A binder at this site has to cover a largely helical surface where acidic side chains sit close to small patches of leucine and valine. Carboxylates are costly to take out of water unless they find charged or hydrogen-bonding partners, while the nonpolar patches suit close packing. The target is a bacterial signal transduction histidine kinase dimerisation/phosphoacceptor domain-containing protein, and the binder is a nanobody. All structures are computer models, and the effects on binding are predicted from them rather than measured.

Target sequence: MEVPAMPEDSPETLAHKLARWREARNLILSRFNHDVRAPLTAIVGFAELLGDEELTPEQRVYVQRILEATDKIVAILDEVQKVLHEVEQD

Starting nanobody, numbered sequentially along the chain: QVQLQESGGGLVQAGGSLRLSCAASGRTSSLYAMGWFRQAPGKEREFVAAVRRLSGRTYYADSVKGRFTISRDNAKNTVFLQMNSLKPEDTAVYYCAGATRYGRAPSPGDYDYWGKGTQVTVSS

Predicted starting complex, target first:
């Protein structure tokens, strides 16, 4: 069985597809910036407020671990955003 | 390891202003807070101000609220203490401190790196 050749896209069809891809990328960036960063910022804020209290040594370790994990997640989000912006500039 | 270096201390008249700087070098991403403590002769070291790395939340001792402002540069490796409306009782050696643990901001026992200190003298 031979795989059929795909039809070539006209300049107008390619422009439409590029617009759809840009919309999808912008939606992904918006979801990361609004739907992920906001609750992560809240987690950081409340964990740091806990760190302001008199905690047992074990509780301070828990706060430390939470903030270490959030620091890693933020670094990943920053890297994804950087990659998506580099794609936009081409 | 982290190294902390203060600068900006000196002699100033009451009512005047000074700006202290603390530059952090080394593994500065391990610091979760930086702050300022001070010690006058014959007194216990006391908390002045601190800032959290991740949130930027600031903390001040009651004795300096409204007069002192802690801030940091864009790279978050240098913190500043702007001291306005200085009083003779602000005379002390000012120490920069850094914490690698999320402890209480005003507690000196929760800071594991310390600068050598810079003298601030406020004359009447």
């Amino acid at each position: 069985m031979e795989v059929p050749a795909m039809p070539e896209d006209s300049p107008e069809t390619l422009a439409h597809k590029l617009a759809r891809w840009r919309e999808a990328r912008n939606l992904i960036l918006s979801r990361f910036n609004h739907d992920v960063r906001a609750p992560l910022t809240a987690i950081v804020g409340f964990a740091e407020l806990l760190g302001d209290e008199e905690l047992t040594p074990e509780q301070r370790v828990y706060v430390q671990r939470i903030l270490e994990a959030t620091d890693k997640i933020v670094a990943i989000l920053d890297e994804v955003q950087k990659v998506l912006h580099e794609v936009e500039q081409d | 390891q982290v190294q902390l270096q203060e600068s900006g201390g000196g002699l100033v008249q009451a009512g005047g202003s000074l700006r202290l700087s603390c530059a952090a070098s080394g593994r500065t991403s391990s610091l979760y807070a930086m702050g300022w403590f001070r010690q006058a002769p014959g007194k216990e070291r006391e908390f002045v101000a601190a800032v959290r790395r991740l949130s930027g939340r600031t903390y001040y001792a009651d004795s300096v609220k409204g007069r002192f402002t802690i801030s940091r540069d864009n790279a978050k490796n240098t913190v500043f203490l702007q001291m306005n409306s200085l009083k003779p009782e602000d005379t002390a050696v000012y120490y920069c401190a850094g914490a690698t643990r999320y402890g209480r901001a005003p507690s000196p026992g929760d800071y594991d790196y310390w600068g050598k200190g810079t003298q601030v003298t406020v004359s009447s």

The starting nanobody is the first working design. Mutating its CDR3 residue Tyr102 to Ser leaves predicted binding about the same. The tyrosine lies against target Glu48, Val63, Gln64 and Leu67. Serine keeps only the Gln64 contact, including a backbone hydrogen bond, and binder Leu54 loses touch with target Leu67. The ring appears dispensable, but the mutation is not carried forward.

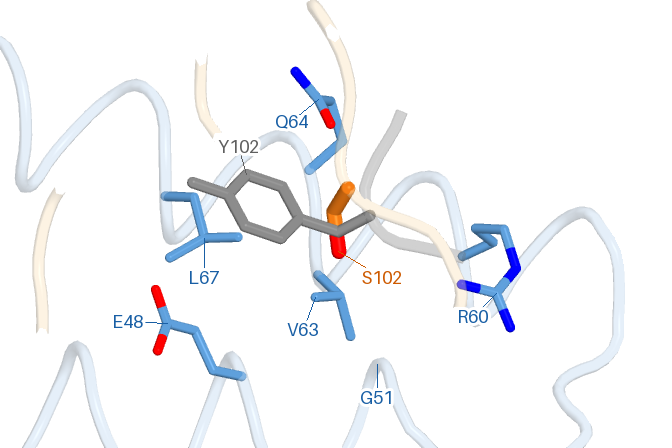
Tyr102 to Ser, with the old side chain gray, the new one orange, and target residues including Glu48, Val63, Gln64 and Leu67 blue. Each close-up shows one of several predicted models, with close polar atoms joined by dashes; the text goes by what most predictions agree on, which may be fewer bonds.

With Arg52 to Lys in CDR2, the modelled interaction gets stronger. Either side chain rests on target Glu48 and forms a salt bridge with target Asp52, while binder Thr100 loses a backbone hydrogen bond to target Gln64. Lysine's compact charged tip may fit this acidic spot better, though the contacts do not explain the gain. Lys52 enters the working design.

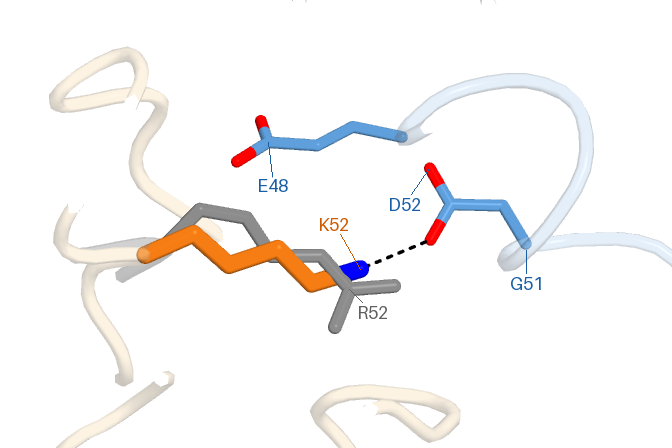
Arg52 to Lys beside target Glu48, Gly51 and Asp52.

Combining Lys52 to Phe with Tyr59 to Pro has a strongly negative predicted effect. Both original residues engage target Asp52, lysine through a salt bridge and tyrosine through a hydrogen bond and packing. The variant cannot be placed reliably, but neither new side chain could supply those polar bonds, which may account for the loss.

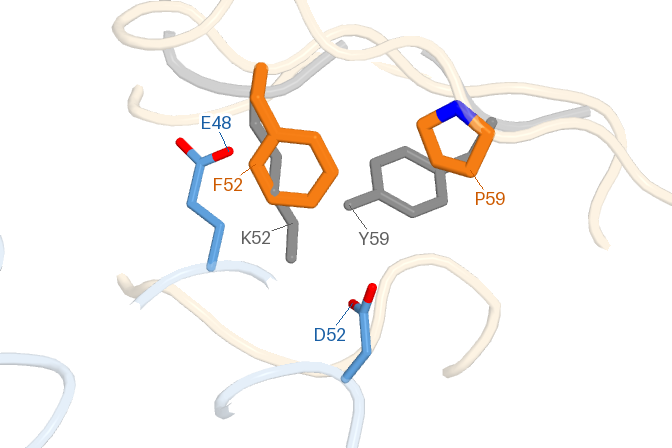
Lys52 to Phe and Tyr59 to Pro near target Glu48 and Asp52.

A variant with Arg53 to Ile, Leu54 to Tyr, Arg101 to Trp and Tyr102 to Phe is expected to be a much weaker binder. In the working design, Arg53 pairs with target Asp71, Leu54 touches target Val44, Leu67 and Asp71, and Tyr102 hydrogen-bonds to the backbone of target Glu48. The new contacts are uncertain. Removing two positive charges while adding bulky rings could suit this acidic surface poorly.

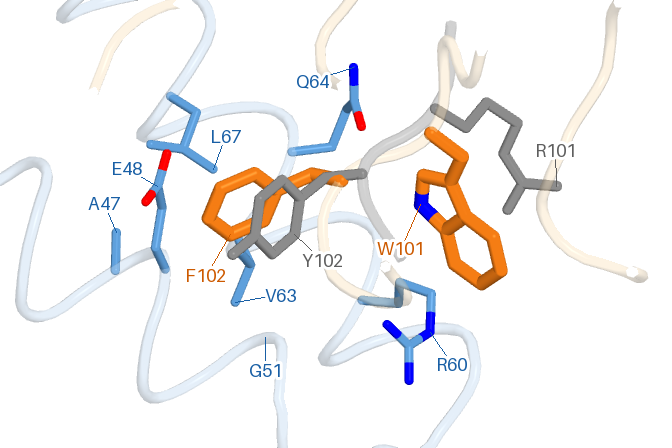
Tyr102 to Phe and Arg101 to Trp, laid onto the earlier design's pose, with target Glu48, Arg60, Gln64 and Leu67.

Predicted binding is weaker for Ser30 to Asp, Lys52 to Arg, Ser55 to Thr and Arg101 to Thr together. Beforehand, binder Ser55 hydrogen-bonds to target Glu48, binder Arg101 only grazes target Gln64, and binder Ser30 has no lasting contact. No dependable arrangement emerges for the variant. Undoing the favorable Lys52 mutation plausibly contributes, but the four effects cannot be separated.

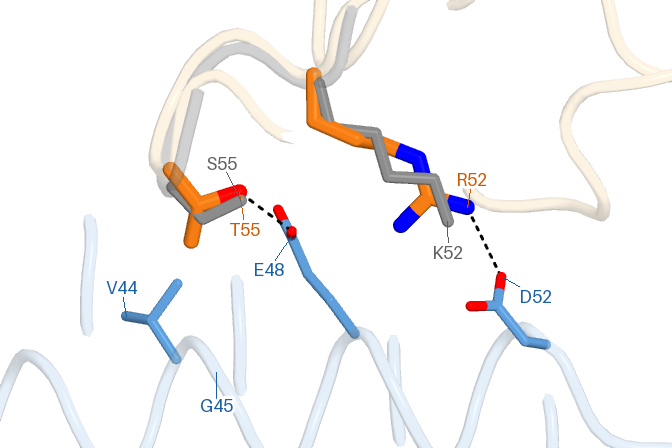
Lys52 to Arg and Ser55 to Thr with target Val44, Gly45, Glu48 and Asp52.

Pairing Leu54 to Gln with Tyr59 to Asp makes the modelled interaction weaker. The leucine covers target Val44 and Leu67, and the tyrosine hydrogen-bonds to target Asp52. The new geometry is unresolved, but an aspartate at binder position 59 could repel the carboxylate that the tyrosine held.

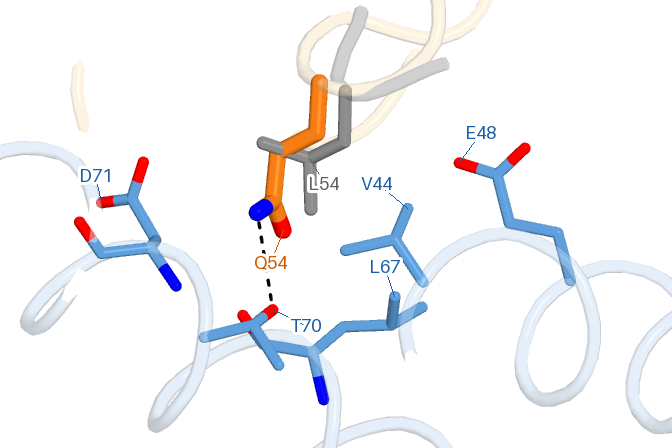
Leu54 to Gln near target Val44, Leu67 and Asp71.

For Tyr32 to Trp, Met34 to Val, Lys52 to Arg and Arg101 to Asp, the predicted effect is negative. In the working design's CDR1, Tyr32 leans on target Glu68, while Met34 makes no consistent contact. Without a trustworthy model of the complex, the return to arginine and the extra negative charge are only candidate causes.

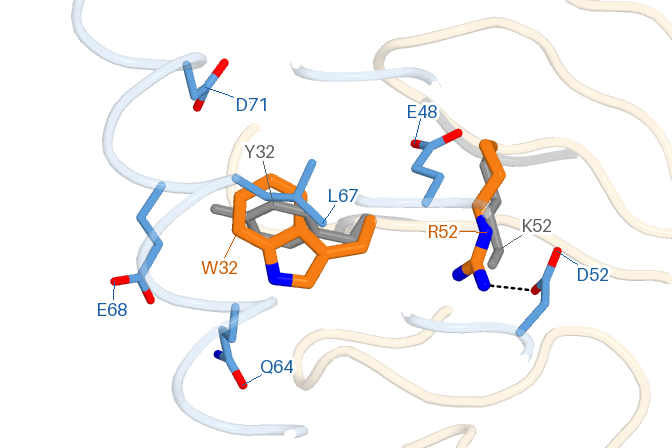
Tyr32 to Trp and Lys52 to Arg with target Glu48, Asp52, Glu68 and Asp71.

Tyr102 to Ser together with Gly109 to Asp gives stronger predicted binding. The serine gives up the ring's packing on target Glu48, Val63 and Leu67 and its hydrogen bond to the Glu48 backbone, but keeps the backbone hydrogen bond to target Gln64. Binder Arg101 now settles against that glutamine, perhaps because the loop has more room. Binder position 109 has no steady contact before or after. Serine alone made little difference in the starting nanobody, which had Arg52, so neither mutation can take sole credit. Both join the working design.

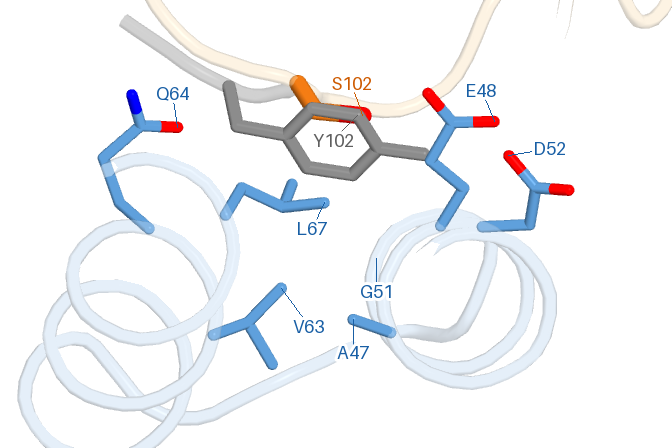
Tyr102 to Ser among target Glu48, Val63, Gln64 and Leu67.

The modelled interaction gets much weaker with Leu54 to Ile and Arg101 to Ser. The leucine sits against target Val44, Leu67 and Asp71, and the arginine against target Arg60 and Gln64. Where the replacements sit is unclear. Serine may be too short to preserve that packing, and isoleucine's branch near the backbone may alter the fit of CDR2.

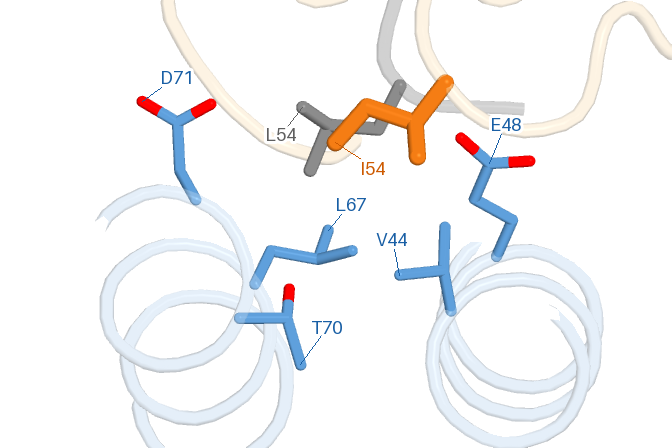
Leu54 to Ile beside target Val44, Leu67 and Asp71.

Lys52 to Arg, Arg57 to Pro, Arg101 to Lys and Ser102 to Thr have a large negative predicted effect as a group. Three changes are chemically conservative, though they involve contacts with target Glu48, Asp52, Arg60 and Gln64. Proline removes the arginine that lies on target Leu49 and constrains the backbone. That makes it a reasonable suspect, but the variant's placement is too uncertain to tell.

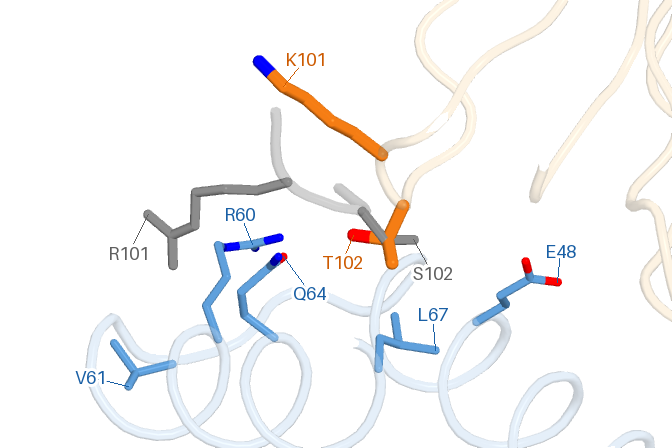
Ser102 to Thr and Arg101 to Lys near target Arg60, Gln64 and Leu67.

With Arg57 to Asn and Gly103 to Ile, the nanobody is expected to be a far weaker binder. Asparagine may lack the reach that lets arginine cover target Leu49. The glycine lightly brushes target Gly51, Asp52 and Arg60, where isoleucine would need more room. No reliable structure is available to distinguish these explanations.

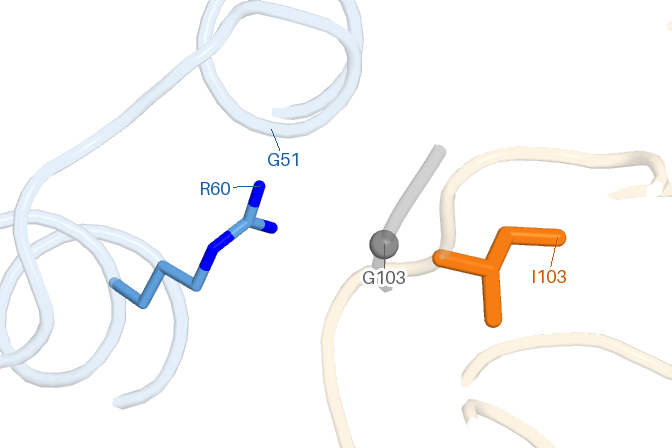
Gly103 to Ile with target Gly51 and Arg60.

The combination of Lys52 to Ser, Ser55 to Thr, Ser102 to His and Asp109 to Gln leaves predicted binding much weaker. The new interface is poorly defined, but serine cannot reproduce the lysine's salt bridge to target Asp52. Hydrogen bonds from binder positions 55 and 102 to target Glu48 and Gln64, respectively, might also suffer.

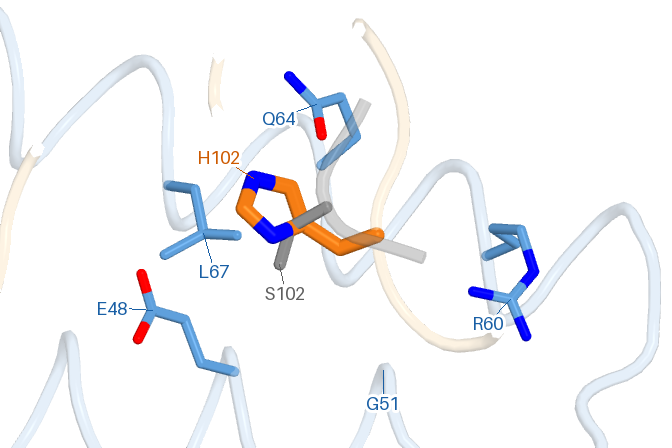
Ser102 to His, laid onto the earlier design's pose, near target Glu48, Arg60 and Gln64.

Changing Arg53 to Trp, Arg57 to Thr, Tyr59 to Phe and Arg104 to Tyr greatly weakens the modelled interaction. The set removes the charges that pair binder positions 53 and 104 with target Asp71 and Glu54, the hydroxyl that bonds to target Asp52, and the long side chain over target Leu49. Replacement contacts cannot be assigned, but leaving so many carboxylates without partners is a likely cost.

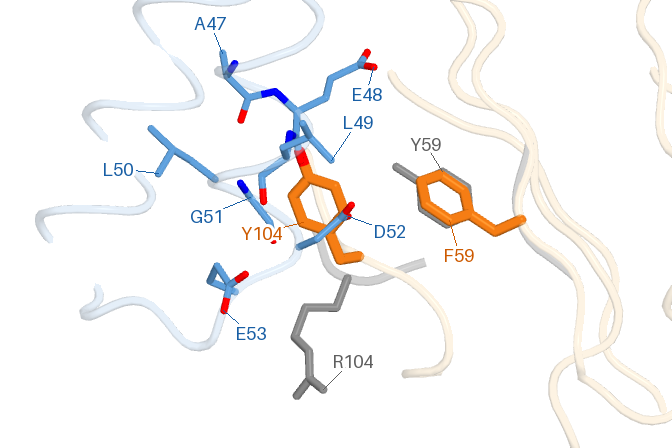
Arg104 to Tyr and Tyr59 to Phe, laid onto the earlier design's pose, with target Glu48, Asp52 and Glu53.

For Ser29 to Phe, Arg57 to Gln, Ser102 to Thr and Gly103 to Gln, the predicted effect is strongly negative. In the working design, Ser29 and Gly103 only skim the target, whereas Arg57 contacts target Leu49 and Ser102 has its backbone bond to target Gln64. The variant finds no convincing orientation, so the cause could lie in any of the three loops.

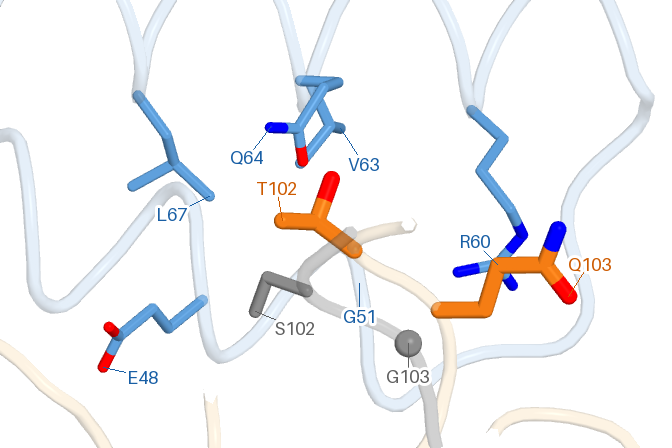
Ser102 to Thr and Gly103 to Gln near target Gly51, Arg60 and Gln64.

Gly103 to Pro on its own leaves the modelled interaction essentially unchanged. Like glycine, proline makes only glancing contact with target Gly51, Asp52 and Arg60. This part of CDR3 apparently does not need glycine's flexibility. The working design keeps Gly103.

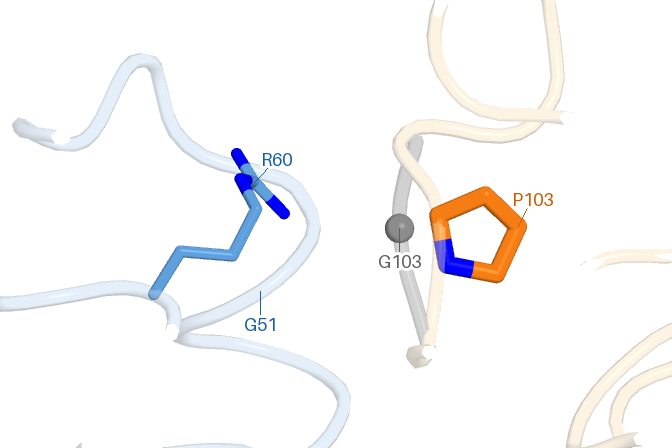
Gly103 to Pro beside target Gly51 and Arg60.

Arg57 to Gln alone makes predicted binding much weaker. The arginine rests against target Leu49, and with glutamine the complex is no longer modelled with confidence. Arginine's length, its positive charge near an acidic surface, or both probably matter. This fits the large losses in the variants carrying proline, asparagine, threonine or glutamine here, and means their other mutations need not have been harmful.

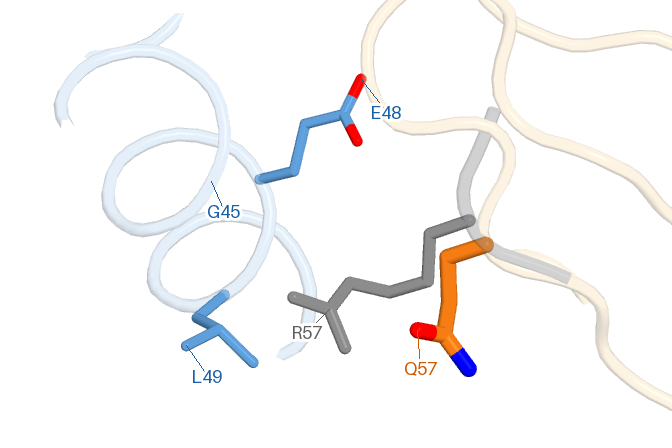
Arg57 to Gln with target Gly45, Glu48 and Leu49.

A variant with Ser29 to Phe, Arg53 to Leu, Leu54 to Arg and Arg101 to Phe is expected to be a much stronger binder. The salt bridge to target Asp71 passes from binder position 53 to Arg54, which also packs against that aspartate but gives up leucine's contacts with target Val44 and Leu67. Binder Phe101 takes over the packing on target Arg60 and Gln64, while binder Phe29 and Leu53 have no persistent contact. Position 54 may offer a better approach to the carboxylate, and a neutral ring may cover target Arg60 without charge repulsion. No mutation is tested separately, and all four are carried forward.

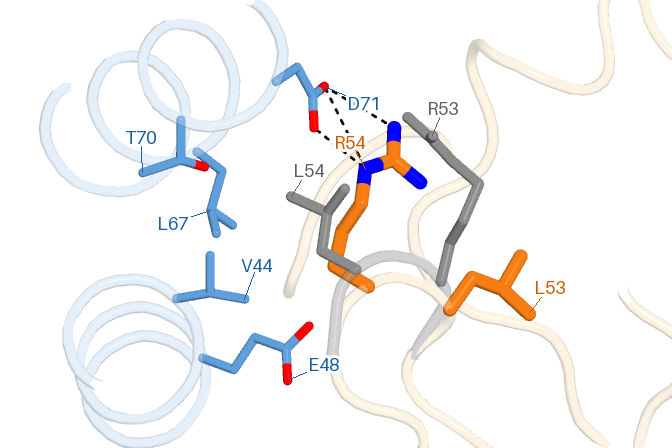
Leu54 to Arg and Arg53 to Leu near target Val44, Leu67 and Asp71.

This working design is the best overall, with much stronger predicted binding than the start and an interface modelled with moderate confidence. It carries Ser29 to Phe, Arg52 to Lys, Arg53 to Leu, Leu54 to Arg, Arg101 to Phe, Tyr102 to Ser and Gly109 to Asp.

Final sequence: QVQLQESGGGLVQAGGSLRLSCAASGRTFSLYAMGWFRQAPGKEREFVAAVKLRSGRTYYADSVKGRFTISRDNAKNTVFLQMNSLKPEDTAVYYCAGATFSGRAPSPDDYDYWGKGTQVTVSS

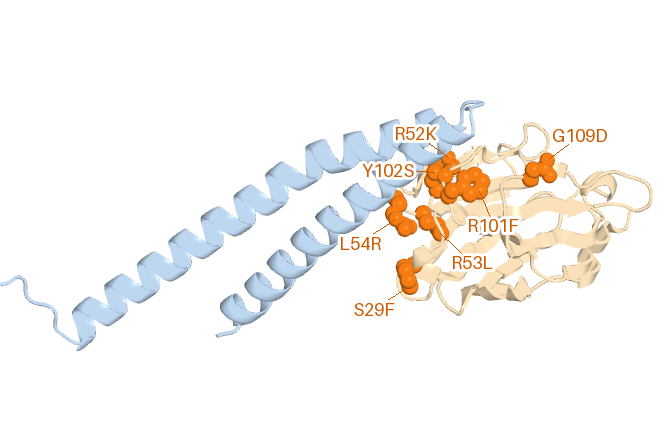
The final complex, with the target pale blue, the binder pale orange and side chains that differ from the start shown as orange spheres.

The predictions favor a binder whose CDR2 meets the target's carboxylates with positive charges and hydroxyls. Binder Lys52 and Tyr59 hold target Asp52, binder Ser55 bonds to target Glu48, and binder Arg54 pairs with target Asp71, which also takes a hydrogen bond from Tyr32 in CDR1. The clearest evidence, from single mutations, supports lysine over arginine at binder position 52 and arginine over glutamine at position 57, against target Leu49.

In CDR3, the favored arrangement puts Phe101 against target Arg60 and Gln64, backbone hydrogen bonds from a small Ser102 to the same pair, and Arg104 along target Asp52, Glu53 and Glu54. Binder position 102 needs no ring, and position 103 accepts glycine or proline. The predictions argue against trading Arg57 for a shorter, neutral residue. Less directly, since the mutations came in groups, they also disfavor stripping target Asp52 of its polar partners, placing an acid next to it, or removing the positive charge near target Asp71 without supplying another.